# Editing a nanobody against Bgt-51729

The starting design is a 113-residue nanobody aimed at Bgt-51729, from the powdery mildew fungus Blumeria graminis. All structures here are computed, and every effect on binding is a computational prediction, not an experimental measurement.

Target: MKFLGAASTGAITSLLLLVPAALGTQVYTCYRSQPLSKALIDDLARYATADQVYENDPGYGDRQVHKTHRFSKNKDATGSVDYLIQIVGPQNTIMVFEYSSHSWLECPLS

Starting nanobody: QVQLQESGGGLVQPGGSLRLSCAASGTIVSESLMGWYRQAPGKERELVASIDPRGSTHYAESVEGRFTISRDNVKNTLYLQMNSLKPEDTAMYYCRDLDTESWGQGTQVTVSS

The two are predicted to dock like this:
Amino acid sequence: MKFLGAASTGAITSLLLLVPAALGTQVYTCYRSQPLSKALIDDLARYATADQVYENDPGYGDRQVHKTHRFSKNKDATGSVDYLIQIVGPQNTIMVFEYSSHSWLECPLS
Amino acid sequence: QVQLQESGGGLVQPGGSLRLSCAASGTIVSESLMGWYRQAPGKERELVASIDPRGSTHYAESVEGRFTISRDNVKNTLYLQMNSLKPEDTAMYYCRDLDTESWGQGTQVTVSS
């Protein structure tokens, strides 16, 4: 049986491979929001600046974070949800995070 | 359905000012990540200003200090105040709800003497 025999975690991973990567469309998948398109994130990343890189940021000290941009979205009845874009490393890789459960959670690109 | 209707564009001399408006329905402007884009002839659309639900604003370097994004929560309307306009600001300007990635129809701004 090829589907979703691990109906819990493994099946979800297989579904992700079938949807965004297979179609060539790239999105950042966060925990609380709808997926964020790569095009939207690329637009917002142009706002990133070097003067807003803080010690509390994910990967501080472990990655070379060059620039950041922060924004909020109204996600649910509890109010706004905060997002962080980081430009990191020698290739200026974009990373996206959603603030949830008192921590920055990575929104993987797929 | 999100619907966005821009107005306030026109012809203006260099150094002049315009205020663009975006009347919204199907979304609440004060609760959304909202932005203004522009597209000059032969160029890609670019995000020139944004405002988020917390009221945080950001601008493209080319317009910072000259443009101001704002909103009126009672009228559910997004604004772009454009001062010290330059010929290179000539473009079609679009309102966008960045949460839903919905576009308005655009309003033309032309800066020439």
């Amino acid at each position: 049986m090829k589907f979703l025999g691990a109906a819990s975690t493994g099946a979800i991973t297989s579904l992700l491979l079938l949807v965004p990567a297979a179609l060539g469309t790239q999105v950042y998948t966060c925990y609380r929001s709808q997926p964020l398109s790569k095009a939207l994130i690329d637009d917002l990343a142009r706002y990133a600046t070097a003067d807003q890189v803080y010690e509390n940021d994910p990967g501080y000290g472990d990655r070379q974070v060059h620039k950041t941009h922060r924004f909020s979205k109204n996600k649910d009845a509890t109010g706004s949800v905060d997002y962080l874009i980081q430009i990191v490393g020698p290739q200026n890789t974009i990373m996206v995070f959603e603030y949830s459960s008192h921590s920055w959670l990575e929104c993987p690109l797929s | 359905q999100v619907q966005l209707q821009e107005s306030g564009g026109g012809l203006v001399q260099p150094g002049g000012s315009l205020r663009l408006s975006c009347a919204a329905s199907g979304t609440i402007v004060s609760e959304s990540l909202m932005g203004w884009y522009r597209q000059a002839p032969g160029k890609e659309r670019e995000l020139v200003a944004s405002i988020d639900p917390r009221g945080s604003t950001h601008y493209a370097e080319s317009v910072e200090g000259r443009f101001t994004i704002s909103r009126d929560n009672v009228k559910n309307t997004l604004y772009l105040q454009m001062n010290s306009l330059k010929p290179e600001d000539t473009a079609m300007y679009y309102c966008r709800d960045l949460d839903t990635e919905s576009w308005g129809q655009g309003t033309q701004v032309t800066v020439s003497s």

Residues are numbered sequentially along each chain, not by an antibody scheme.

The binder straddles two surfaces. Its framework residues Tyr37 and Leu47, with Leu98 of CDR3, cover a helical patch formed by the target's Leu40, Asp43, Leu44 and Tyr47. CDR1 and CDR2 lie against the target's strands, mainly from Phe71 to Asn74, and the binder's Arg54 forms a salt bridge with target Asp82.

## 1. S50T and R96K

The binder's Ser50, in CDR2, rests against target Tyr47 and makes a backbone hydrogen bond with it. Arg96, in CDR3, only grazes the helical patch. The variant is expected to be a weaker binder than the start. Thr50 keeps the packing but loses the hydrogen bond, and Lys96 makes no lasting contact. Either edit could be responsible.

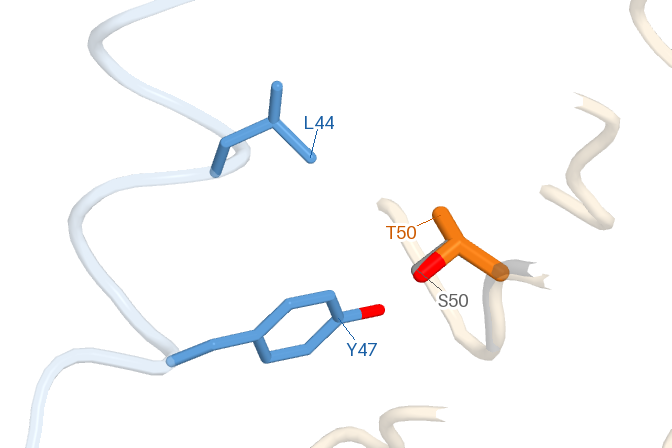
S50T beside target Leu44 and Tyr47, with the old side chain gray, the new one orange and target residues blue. Here and below, any dashes link polar atoms that lie close in one sampled model; only those that persist from model to model count as bonds in the text.

## 2. E31M and P53F

In CDR1, Glu31 hydrogen-bonds to target Asn74, while CDR2's Pro53 lies along target Ser72, Lys73 and Asn74. Predicted affinity increases, and this becomes the running best.

Met31 leaves the interface, and its neighbor Ser32 now engages target Asn74. Phe53 reaches target Ser80 and makes a backbone-to-backbone hydrogen bond with Ser72. Proline has no amide hydrogen to donate, so replacing it may help, although the two edits are not separated.

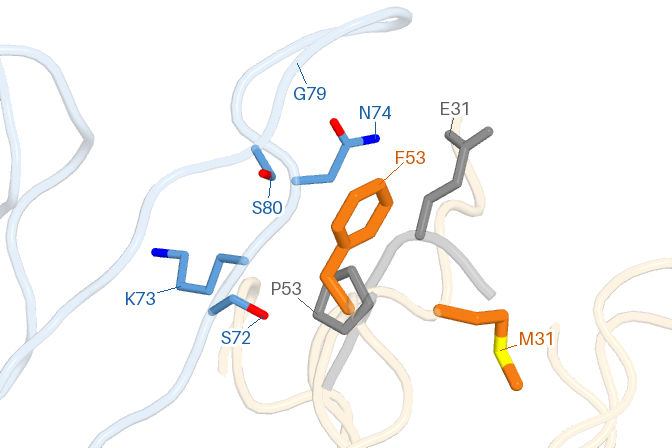
P53F and E31M near target Ser72, Lys73, Asn74 and Ser80.

## 3. L33E, H58V and Y59E

The binder's Leu33 sits against target Phe71 and Lys73. His58 touches target Tyr47 and His69, and Tyr59 is peripheral. The result is a large predicted loss, with no reliable placement of the binder. Putting a carboxylate against a hydrophobic ring is a plausible cause, though the other edits may contribute.

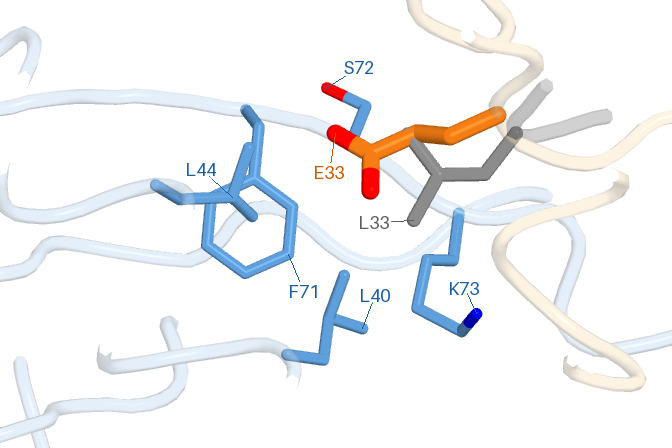
L33E among target Leu40, Leu44, Phe71 and Lys73.

## 4. S32G, F53D and Y59K

The binder's Ser32 hydrogen-bonds to the backbone of target Asn74, Phe53 covers the strand beside it, and Tyr59 skims target Tyr47. The calculation disfavors this variant. Gly32 all but loses contact. Asp53 hydrogen-bonds to target Ser72 and Ser80 but gives up the backbone pairing, and the binder's Arg54 loses contact with Ser72. The new polar bonds apparently do not compensate.

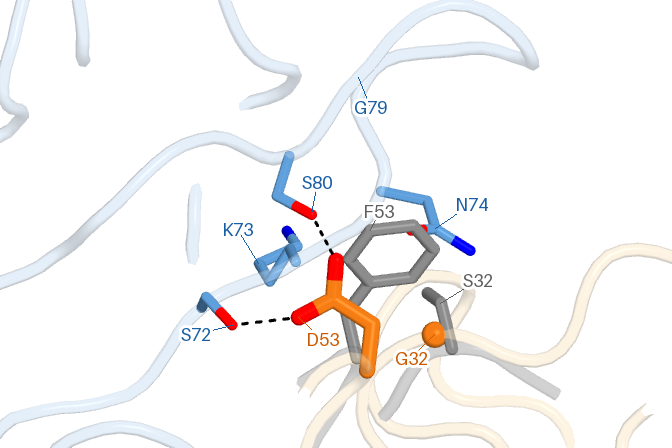
F53D and S32G beside target Ser72, Lys73, Asn74 and Ser80.

## 5. F53H and E101L

Phe53 pairs with the backbone of target Ser72, and CDR3's Glu101 hydrogen-bonds to Ser37 in a target loop. Predicted affinity decreases sharply. His53 covers the same residues without the backbone bond, while leucine has no polar group to offer target Ser37. Both losses may matter.

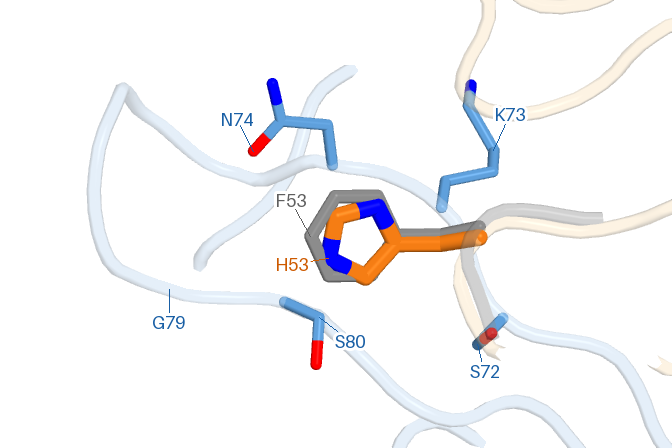
F53H against target Ser72, Lys73, Asn74 and Ser80.

## 6. L33F and D99L

The binder's Leu33 and CDR3's Asp99 both touch target Lys73, Asp99 through a salt bridge. The pair of edits is predicted to be strongly deleterious. Phe33 contacts target Leu44 and Phe71 but leaves Lys73. Leu99 gains a backbone hydrogen bond to target Gln34 and still touches the lysine, but cannot balance its charge, which may be the main cost.

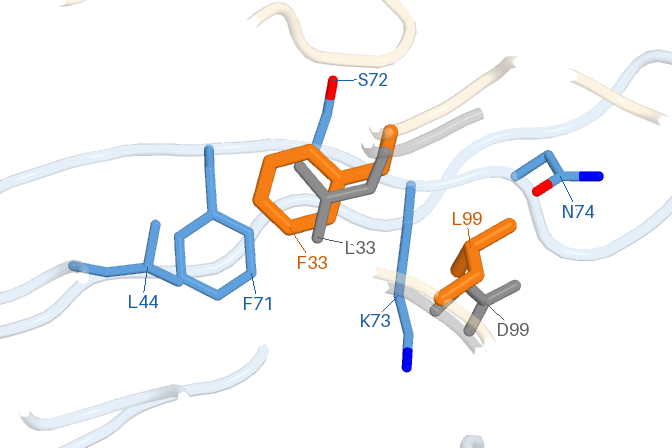
L33F and D99L near target Leu44, Phe71 and Lys73.

## 7. F53N and H58I

Phe53 spans target Ser72 to Asn74 and Ser80, while His58 meets target Tyr47 and His69. The edits are predicted to be neutral, so the running best stays. Asn53 hydrogen-bonds to target Ser72, Asn74, Ser80 and the Lys73 backbone, and Ile58 extends to target Leu44. These gains may simply offset the lost ring and backbone pairing at position 53.

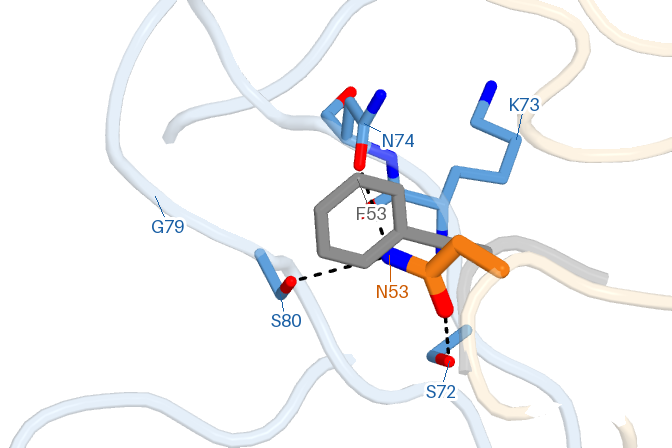
F53N beside target Ser72, Lys73, Asn74 and Ser80.

## 8. D52H and F53H

CDR2's Asp52 touches target Phe71 and hydrogen-bonds to both the backbone and side chain of Ser72, which Phe53 also holds. This variant is expected to be a much weaker binder, and its position on the target is uncertain. Changing both neighbors probably disrupts the polar fit along the strand.

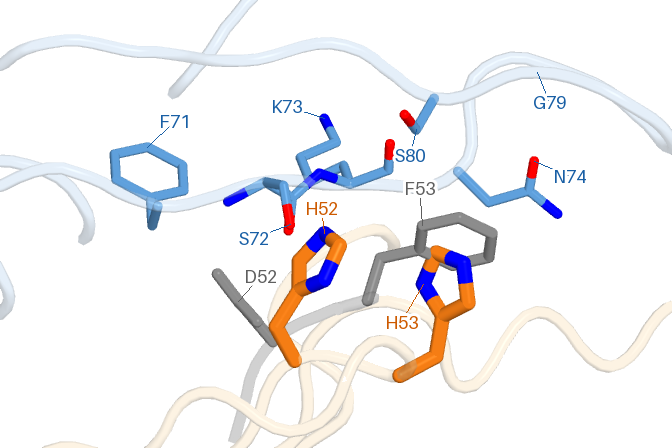
D52H and F53H, laid onto the earlier design's pose, near target Phe71, Ser72 and Lys73.

## 9. L33P and D99L

The binder's Leu33 contacts target Phe71 and Lys73, and Asp99 pairs with that lysine's charge. The calculation strongly disfavors the variant and finds no dependable binding mode. The salt bridge is again impossible, and proline may also distort the backbone where CDR1 ends.

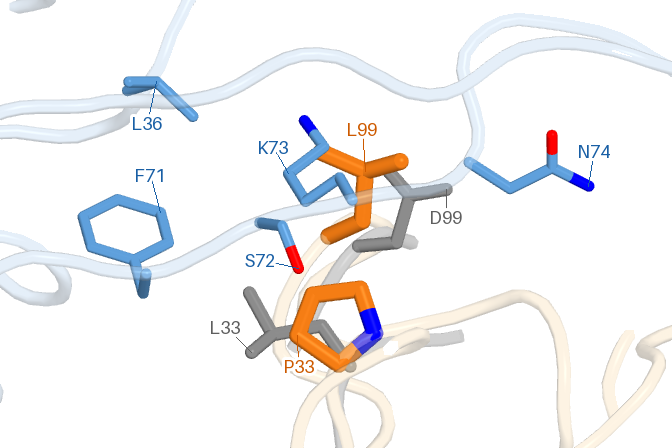
L33P and D99L, overlaid on the earlier design's pose, near target Phe71 and Lys73.

## 10. F53Q, R54G and H58Q

Within CDR2, Phe53 lies on target Ser72, Arg54 bonds to target Ser72, Ser80 and Asp82, and His58 touches target Tyr47 and His69. Together the edits give a predicted loss. Gln53 retains the backbone pairing and Gln58 keeps the histidine's partners. Gly54, however, loses nearly all contact, including the salt bridge, making it the likeliest cause.

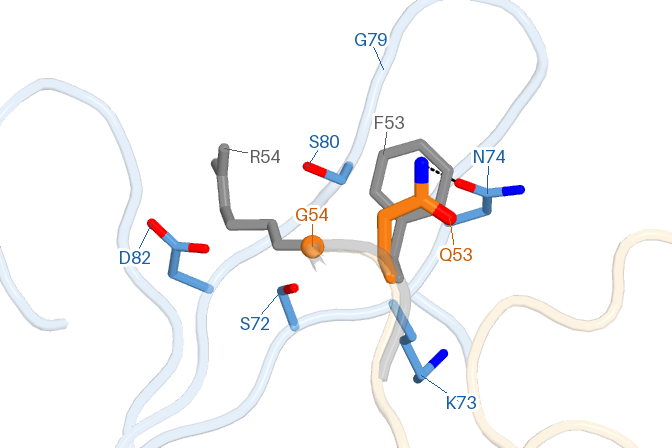
F53Q and R54G near target Ser72, Asn74, Ser80 and Asp82.

## 11. D52E, F53D and L98W

The binder's Asp52 and Phe53 hold target Ser72, and Leu98 rests on target Leu40. Predicted affinity decreases steeply. Trp98 spreads over target Ala39, Leu40 and Asp43, but binder positions 52 to 54 lose their hold on Ser72, and Asp99 no longer packs against target Lys73. Even with its charge preserved, position 52 may not accommodate a longer side chain.

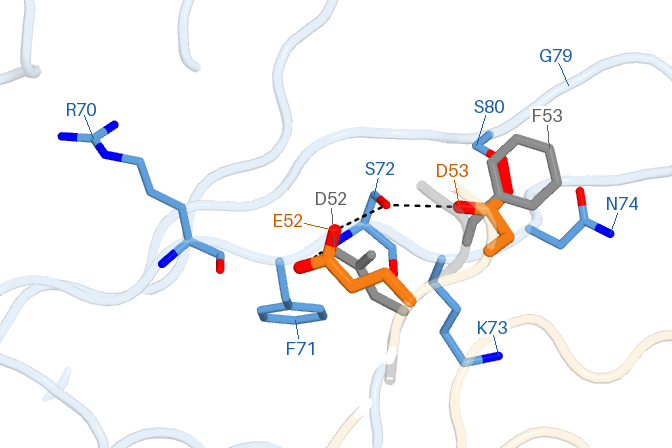
D52E and F53D beside target Phe71, Ser72 and Ser80.

## 12. S50K and R96K

The binder's Ser50 lies against target Tyr47, and Arg96 just brushes target Asp43. A large predicted loss follows, and the complex cannot be placed with confidence. Variant 1 also carried R96K and lost less, which suggests that lysine fits poorly at position 50, though the parent designs differ.

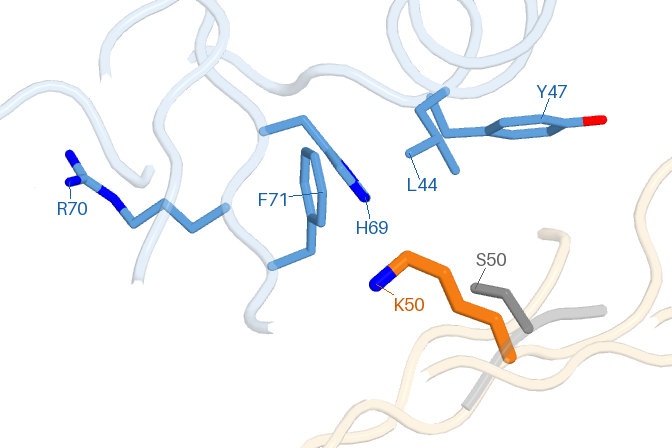
S50K near target Leu44, Tyr47, His69 and Phe71.

## 13. S30D, L33F and F53L

CDR1's Ser30 hardly reaches target Asn74, Leu33 touches target Phe71 and Lys73, and Phe53 pairs with target Ser72. The calculation favors this variant, and it becomes the running best.

Asp30 hydrogen-bonds to target Asn74. Phe33 adds target Leu44 to its partners, linking the helical patch to the strand, and Leu53 preserves the backbone pairing. No single edit can take the credit, but L33F is evidently acceptable here, which casts more suspicion on D99L in variant 6.

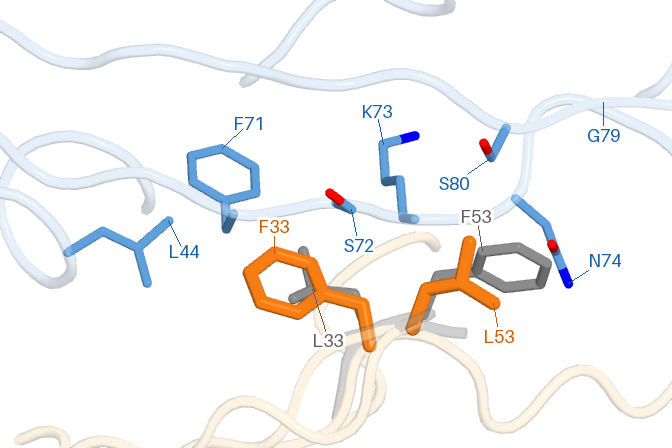
F53L and L33F against target Leu44, Phe71, Ser72, Lys73 and Ser80.

## 14. D30E and L98V

The binder's Asp30 bonds to target Asn74, and Leu98 contacts target Leu40. These conservative edits are predicted to be highly deleterious, leaving no trustworthy pose. Glutamate may overshoot its partner or valine may fall short, but there are no contacts to settle the question.

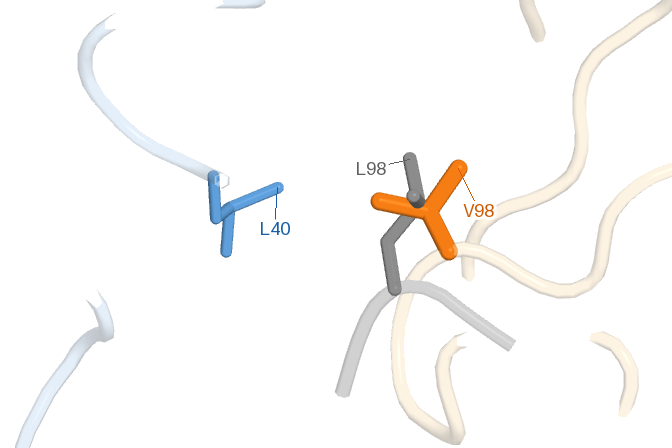
L98V beside target Leu40.

## 15. S50I and Y59A

In the running best, both Ser50 and Tyr59 only skim target Tyr47. The variant is expected to be a far weaker binder. Ile50 gains packing against target Leu44 and Tyr47, while Ala59 remains peripheral, so the contacts do not explain the drop. Crowding at position 50 is one possibility.

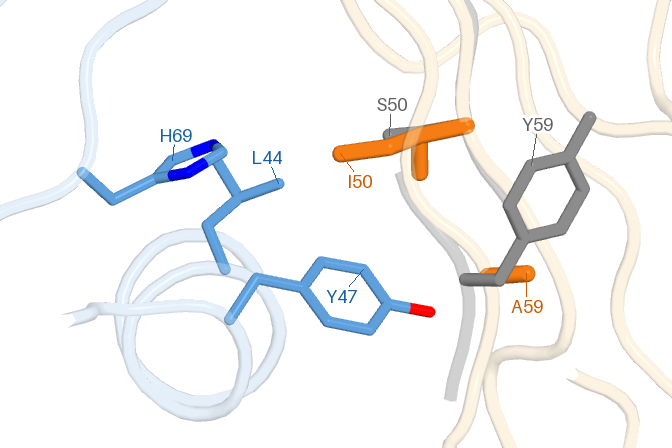
S50I and Y59A near target Leu44, Tyr47 and His69.

## 16. L53G and Y59S

The binder's Leu53 lies on target Ser72, Lys73 and Ser80, and Tyr59 sits at the interface's rim. Predicted affinity is essentially unchanged, and the running best stays. Gly53 keeps the backbone pairing, and Asp52 regains a hydrogen bond to target Ser72, although Asp30 loses its bond to target Asn74. A bulky side chain seems optional at position 53.

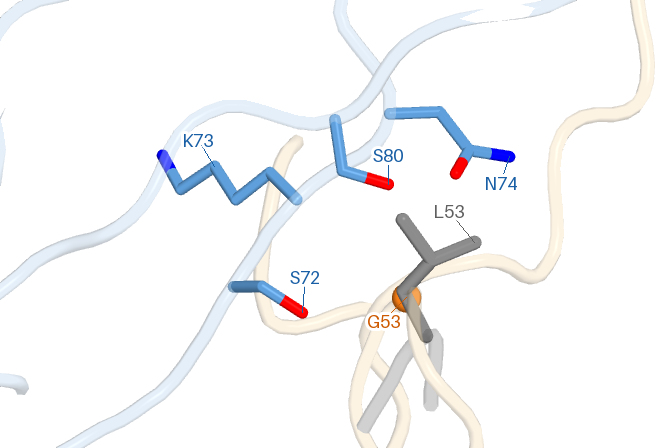
L53G beside target Ser72, Lys73 and Ser80.

## 17. S50V, D52V and H58M

The binder's Ser50 and His58 border target Tyr47, while Asp52 hydrogen-bonds to the backbone of target Ser72. This combination is heavily disfavored by the calculation, with no convincing docked arrangement. Valine cannot make the aspartate's side-chain bond and also enlarges position 50, so there is more than one suspect.

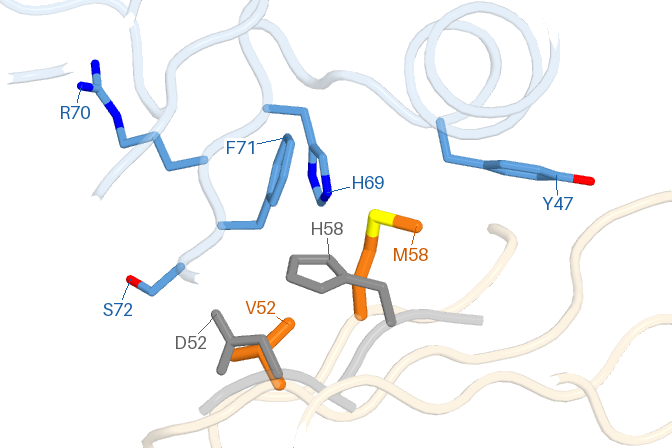
H58M and D52V near target Tyr47, His69, Phe71 and Ser72.

## 18. S32A, S50R and H58F

The binder's Ser32 holds the backbone of target Asn74, Ser50 grazes target Tyr47, and His58 contacts target Tyr47 and His69. Predicted affinity decreases. Arg50 hydrogen-bonds to target His69 and the Arg70 backbone, and Phe58 keeps the histidine's partners. But Ala32 loses its hydrogen bond and Asp99 stops packing on target Lys73, losses that may outweigh the additions.

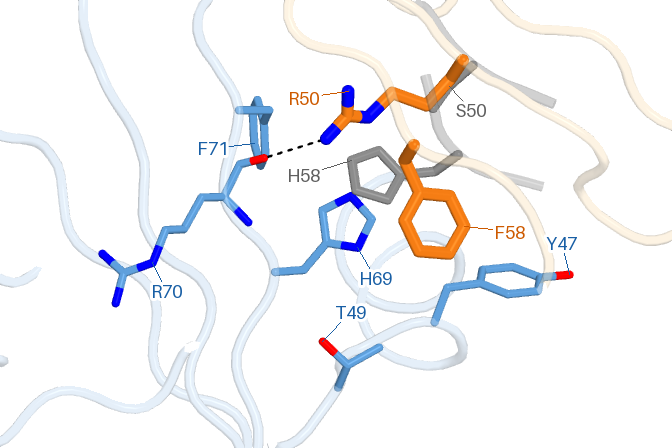
H58F and S50R beside target Tyr47, His69 and Arg70.

## What the target wants

The overall best is variant 13, which carries S30D, E31M, L33F and P53L relative to the start. It is expected to be a much stronger binder than the starting design, and its interface is modelled with confidence.

Final nanobody: QVQLQESGGGLVQPGGSLRLSCAASGTIVDMSFMGWYRQAPGKERELVASIDLRGSTHYAESVEGRFTISRDNVKNTLYLQMNSLKPEDTAMYYCRDLDTESWGQGTQVTVSS

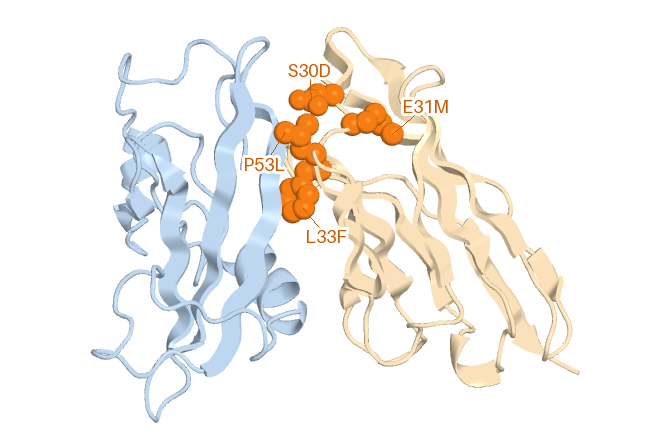
The final complex, with the target pale blue, the binder pale orange and side chains that differ from the start as orange spheres.

Along the target's strands, the predictions favor short polar side chains: Asp30 and Ser32 facing target Asn74, and Asp52 facing target Ser72. Binder position 53 pairs with the Ser72 backbone and is more permissive. Leucine and phenylalanine appear in the improved variants, and glycine and asparagine in neutral ones, whereas those with aspartate, histidine or glutamine fall behind.

Between helix and strand, the predictions favor a hydrophobic residue at binder position 33, with phenylalanine reaching both Leu44 and Phe71 of the target. Leu47 and Leu98 cover the helical patch, where Tyr37 hydrogen-bonds to target Asp43. His58 borders target Tyr47, and isoleucine appears tolerable in its place.

The predictions also favor keeping three charged binder residues: Arg54 for target Asp82, Asp99 for target Lys73 and Glu101 for target Ser37. They argue against enlarging Ser50, replacing Ser32, Asp52 or Leu98, and putting a charge or proline at position 33. Because every variant combines edits, these preferences are inferred from patterns rather than established one position at a time.